The target was a MaoC-like domain-containing protein from Alicyclobacillaceae.

Target sequence: MKRQVEVGMELPELVKGPVTHTDLVKYSGASGDYNPIHTVESFAKAVGLGGVIAHGMLTMAYVGQLLTDYASNDADLVDYGVRFRSMVRPGDTITCKGTIVKVEPSDKGMLAYIQVQALTQNNEVVIKGNATLRFDR

Starting nanobody, numbered sequentially along the chain: EVQLVESGGGLVQAGGSLRLSCAASGSTLGGFLSRWYRQAPGKQRELVASIFGSGRIEYVDSVKGRFTISRDNAENTLYLQMNSLKPEDTAVYYCWDFPDDDEYRDYWGQGTQVTVSS

A model of the two together, with the target as the first chain:
């Protein structure tokens, strides 16, 4: 059964967090990004960050999950890009949002173009980006 | 005001090459997606090549291996390098762009003629 996708539709929101220091330790291990700005509080303070910060790729993965949850078994993620706007810290809760801004036919079904963003509990934008989903059937 | 202006078309013998350019003003290429389309006489306009904001590229099967789409962000210009041209490639070629802005609309160039003689 083909999914109904229309311009103006909002994706179901995804809420992640609060982000914990343990989450950052786990992500460093999983990703191989061992930069101590993500896990060592004293180092992050010494370099002027005021404390550890989340990996940009972790927050990008939250928005990626928004997209793949929405795609389900019905679509492929063809294109996905983000720009990082501000830092994420332990204690932040991240709300991921998406809006369909264009839909067009493709060979097998349709393409949906989606603007995405992620915000903290303080409504500070941490990510803006866009993605394209291909719905085949 | 967004404007897309194509250039580089012309007459070429089969087997030859042409490079099309599309200069954009009023918006930045590379938002969601840029494309080249073409329309031969008496036929529907068809997709030729796409380049996404991330740099992902797709081609229609009939031009794979012969055509290369690219984007120069510094010059805000989209290119189509066309090699091993065939008479079947004769068409008006159009630049198209869908920017990532709050206008949510696509834009078309006026087209440039490519004629491939046998």
């Amino acid at each position: 059964m083909k999914r109904q996708v229309e311009v103006g539709m909002e994706l179901p929101e995804l809420v992640k967090g609060p982000v914990t220091h343990t989450d950052l330790v786990k992500y460093s291990g999983a990703s191989g990004d061992y930069n101590p700005i993500h896990t060592v509080e004293s180092f992050a303070k010494a370099v002027g960050l005021g404390g550890v910060i989340a990996h940009g790729m972790l927050t990008m993965a939250y928005v990626g999950q928004l997209l793949t949850d929405y795609a389900s078994n019905d679509a492929d993620l063809v294109d996905y890009g983000v720009r990082f706007r501000s830092m994420v810290r332990p204690g932040d809760t991240i709300t991921c949002k998406g809006t369909i801004v264009k839909v067009e036919p493709s060979d097998k079904g349709m393409l949906a173009y989606i603007q995405v963003q992620a915000l903290t509990q303080n409504n500070e934008v941490v990510i803006k980006g866009n993605a394209t989903l291909r719905f085949d059937r | 005001e967004v404007q897309l202006v194509e250039s580089g078309g012309g007459l070429v013998q089969a087997g030859g090459s042409l490079r099309l350019s599309c200069a954009a003003s009023g918006s930045t290429l590379g938002g969601f997606l840029s494309r080249w389309y073409r329309q031969a006489p008496g036929k529907q306009r068809e997709l030729v090549a796409s380049i996404f904001g991330s740099g992902r590229i797709e081609y229609v099967d009939s031009v794979k291996g012969r055509f290369t789409i690219s984007r120069d962000n510094a010059e805000n210009t989209l290119y189509l390098q066309m090699n091993s041209l065939k008479p079947e490639d004769t068409a008006v070629y159009y630049c198209w762009d869908f920017p990532d802005d709050d206008e949510y609309r696509d834009y078309w160039g006026q087209g440039t003629q490519v004629t491939v003689s046998s």

All structures and effects on binding described here were computed, and none was tested experimentally.

The first candidate put glutamine in place of the binder's Asp100, which was predicted to weaken binding greatly. In CDR3, the aspartate had hydrogen-bonded to the target's Gln115 and Asn130 while resting against the latter. The variant could not be placed with confidence. Glutamine can also form hydrogen bonds, so its extra length or missing charge may have been the difficulty.

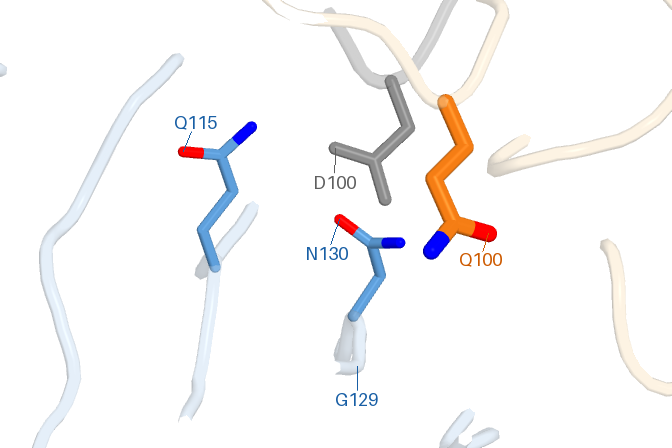
Glutamine in place of Asp100 near the target's Gln115 and Asn130, with the old side chain gray, the new one orange and target residues blue. Here and below, any dashes link polar atoms that lie close in one sampled model; a bond that most other predictions lack is treated as absent in the text.

With glutamine in place of the binder's Glu58, predicted binding was sharply reduced. This CDR2 glutamate had formed a salt bridge with the target's Arg134, and without it no reliable binding mode emerged. Because the swap kept nearly the same shape, the lost charge was the likeliest cause.

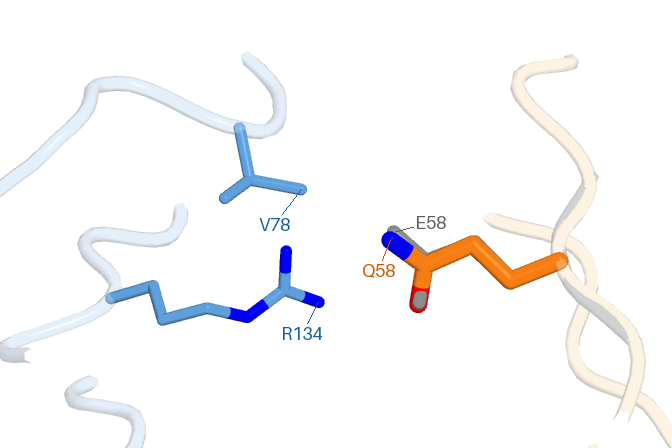
Glutamine in place of Glu58, laid onto the baseline's pose, near the target's Val78 and Arg134.

When glutamine went in place of Phe52 in the binder's CDR2, expected affinity fell steeply. The ring had lain across the target's Val78, Asp79 and Thr132, whereas the variant's position was uncertain. A flexible, polar side chain probably covered this stretch of strand surface poorly.

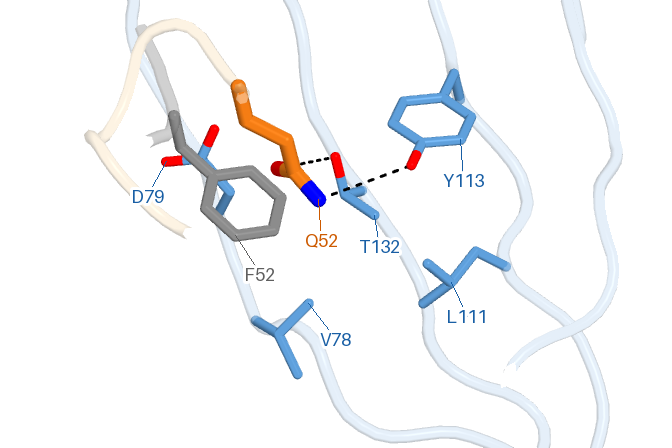
Glutamine in place of Phe52, with the target's Val78, Asp79, Leu111, Tyr113 and Thr132.

Relative to the baseline, asparagine in place of the binder's Phe32 greatly weakened the modeled association. From CDR1, the phenylalanine had nestled against the target's Val101, Tyr113, Ile114, Gln115 and Asn130. No dependable complex was obtained with asparagine, which presumably was too small and polar to fill that space.

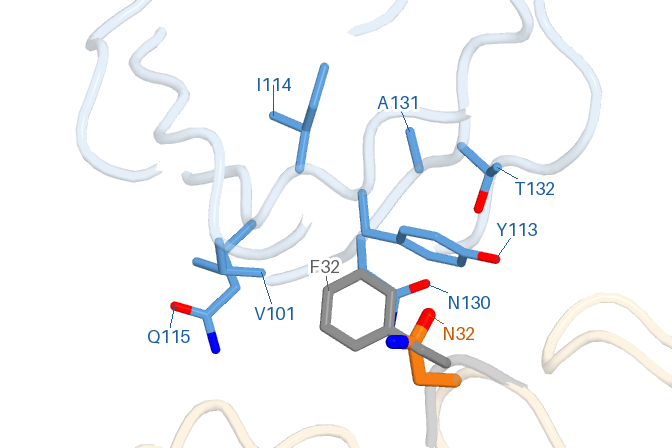
Asparagine in place of Phe32, laid onto the baseline's pose, among target residues including Val101, Tyr113 and Asn130.

For the binder carrying glutamate in place of Gly31, the predicted association was strongly disfavored. The CDR1 glycine had only grazed the target's Asn130, so its contacts hardly explained why the variant lacked a convincing pose. The loop may have needed a backbone conformation that glycine adopts more easily.

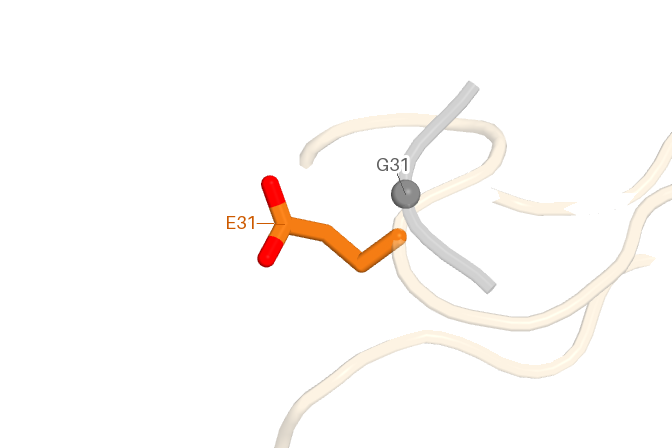
Glutamate in place of Gly31, with no target residue close enough to be drawn.

With histidine in place of Asp100, the binder was expected to hold the target far more loosely than the baseline did. Nothing could be confidently modeled to replace the aspartate's hydrogen bonds to the target's Gln115 and Asn130. Histidine, like glutamine, is larger and usually uncharged, suggesting that polarity alone was insufficient here.

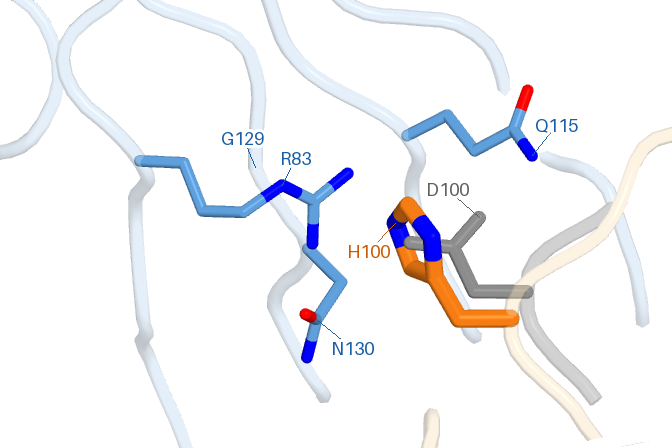
Histidine in place of Asp100, with the target's Arg83, Gln115, Gly129 and Asn130.

Serine in place of the binder's Gly53 was predicted to weaken binding severely. This CDR2 glycine had made only glancing contact with the target's Asp79, and the variant's docking was unresolved. The contacts offered little explanation, though even a small side chain might have distorted the turn beside Phe52.

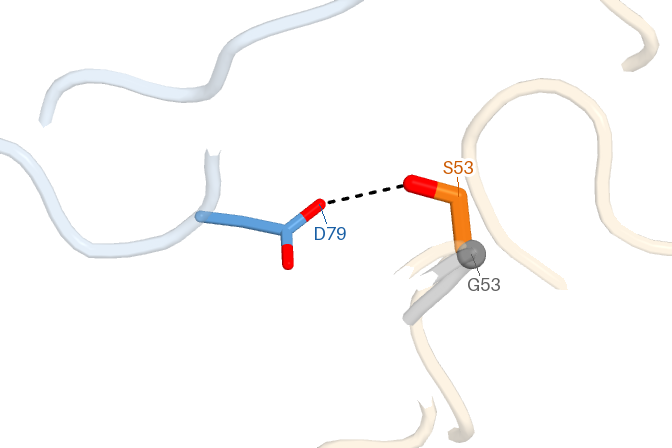
Serine in place of Gly53, beside the target's Asp79.

Computed binding with glutamine in place of the binder's Phe98 was much reduced. The CDR3 ring had pressed against the target's Val101, Lys102 and Tyr113, and the variant yielded no trustworthy arrangement. Valine, tyrosine and the hydrocarbon stem of lysine offer a largely nonpolar surface, probably a poor match for an amide.

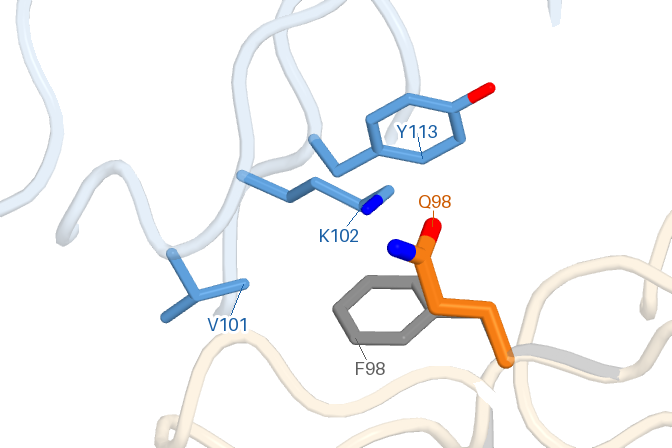
Glutamine in place of Phe98, laid onto the baseline's pose, with the target's Val101, Lys102 and Tyr113.

When leucine went in place of the binder's Asp100, predicted affinity dropped a long way, again without a credible pose. Leucine branches like aspartate, but its side chain cannot hydrogen-bond to the target's Gln115 or Asn130. Together with glutamine and histidine, it suggested that this position wanted a short carboxylate.

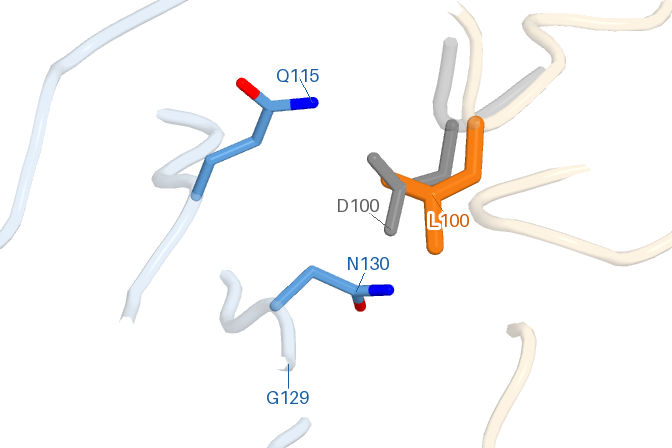
Leucine in place of Asp100, near the target's Gln115, Gly129 and Asn130.

Compared with the baseline, asparagine in place of the binder's Arg56 strengthened the modeled association. The CDR2 arginine had leaned on the target's Val78, but it also lay close to the like-charged Arg134. Asparagine instead hydrogen-bonded to the backbone of Val78 and to Asp79. Relief of the repulsion and the new bonds could both have helped, and this one swap could not separate them. The candidate became the baseline.

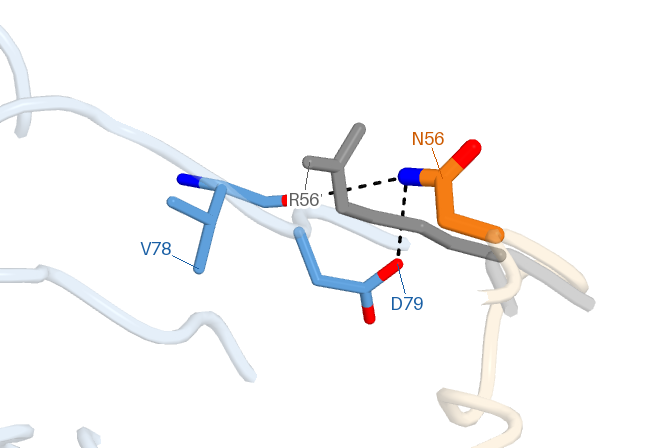
Asparagine in place of Arg56, beside the target's Val78 and Asp79.

For the binder carrying tryptophan in place of Phe98, the computed association was heavily disfavored against the new baseline. Where phenylalanine had fitted against the target's Val101, Lys102 and Tyr113, tryptophan gave no well-defined complex. Aromatic character alone was apparently insufficient, and the larger ring system may have crowded the site.

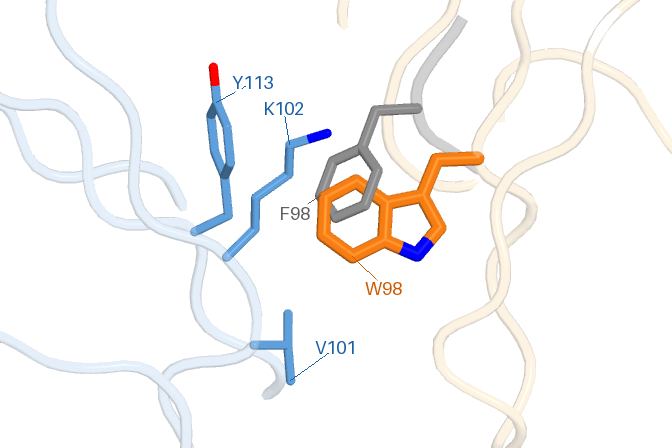
Tryptophan in place of Phe98, with the target's Val101, Lys102 and Tyr113.

With leucine in place of Phe32, the binder was predicted to grip the target much more weakly. The baseline's ring had contacted the target's Val101, Tyr113, Ile114 and Asn130, while the variant could not be reliably positioned. Since both polar asparagine and nonpolar leucine fared badly, the size and flat face of phenylalanine seemed to matter.

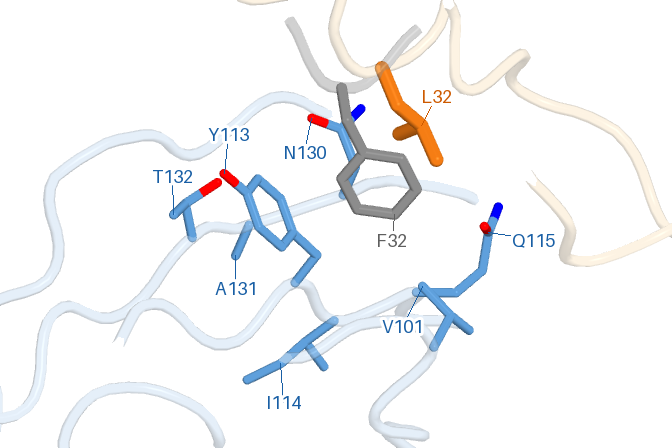
Leucine in place of Phe32, among target residues including Val101, Tyr113, Ile114 and Asn130.

Isoleucine in place of the binder's Leu33 was predicted to strengthen binding. Both side chains sat against the target's Tyr113, so the contacts did not explain the gain. Branching closer to the backbone may have steadied CDR1 or adjusted its fit to the ring. This candidate, which retained Asn56, became the baseline.

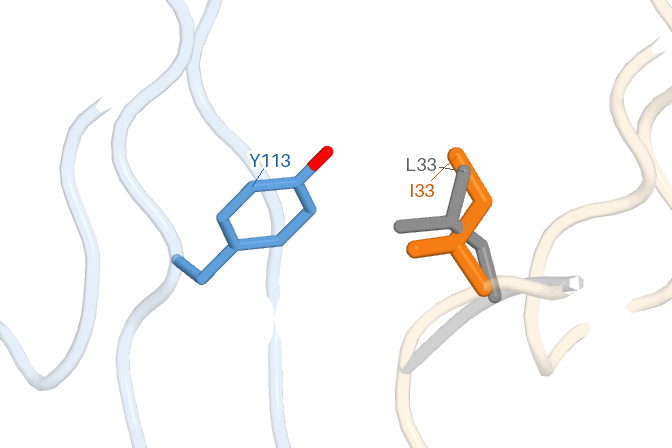
Isoleucine in place of Leu33, against the target's Tyr113.

Expected binding with tyrosine in place of the binder's Glu58 was greatly diminished. The swap removed the salt bridge to the target's Arg134 and left the pose in doubt. An aromatic ring can stack against arginine, but neutral tyrosine served no better than neutral glutamine had in preserving the complex, pointing again to a need for negative charge.

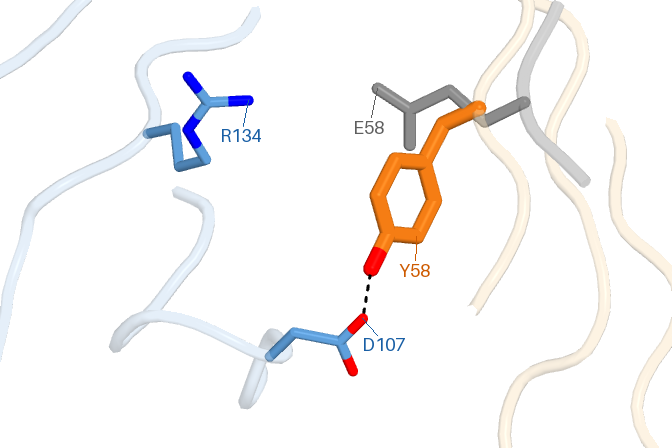
Tyrosine in place of Glu58, with the target's Asp107 and Arg134.

When leucine went in place of the binder's Phe98, predicted affinity fell, though less drastically than with glutamine or tryptophan. Leucine kept contact with the target's Lys102 and Tyr113 but no longer reached Val101. It appeared to have suitable chemistry but too little reach, and the baseline kept its phenylalanine.

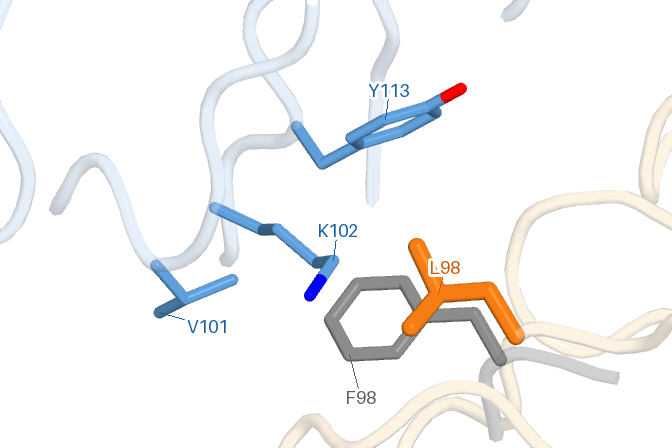
Leucine in place of Phe98, with the target's Val101, Lys102 and Tyr113.

The best design overall carried asparagine in place of Arg56 and isoleucine in place of Leu33. It was predicted to bind far better than the starting nanobody, although its modeled interface was only moderately confident.

Final sequence: EVQLVESGGGLVQAGGSLRLSCAASGSTLGGFISRWYRQAPGKQRELVASIFGSGNIEYVDSVKGRFTISRDNAENTLYLQMNSLKPEDTAVYYCWDFPDDDEYRDYWGQGTQVTVSS

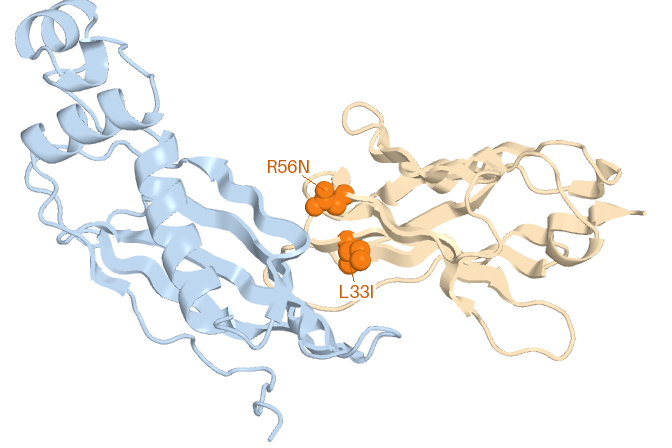
The whole final complex, with the target pale blue, the binder pale orange and the changed side chains, Ile33 and Asn56, as orange spheres.

On this face of the target's strands, the predictions favored closely fitted nonpolar side chains alongside specific polar partners. The binder's Phe32 and Phe98 covered the patch around the target's Val101 and Tyr113, with Ile33 also against that tyrosine, while Phe52 covered the target's Val78, Asp79 and Thr132. Polar swaps were disfavored at all three phenylalanines, as were leucine at 32 and both leucine and tryptophan at 98.

Among the binder's polar positions, the predictions favored a short acid at 100 for the target's Gln115 and Asn130, and a negative charge at 58 for its Arg134. At 56 they preferred a small, neutral hydrogen-bonding side chain to a positive charge near that arginine. They also favored keeping the binder's Gly31 and Gly53, whose backbones hydrogen-bonded in the final model to the target's Asn130 and Asp79, respectively. The binder's Arg35 paired with the target's Glu104 and Tyr113, Ser54 with Asp79, and Tyr104 with Val101 and Gln115, but these positions were never varied, so their importance remained an inference from the model.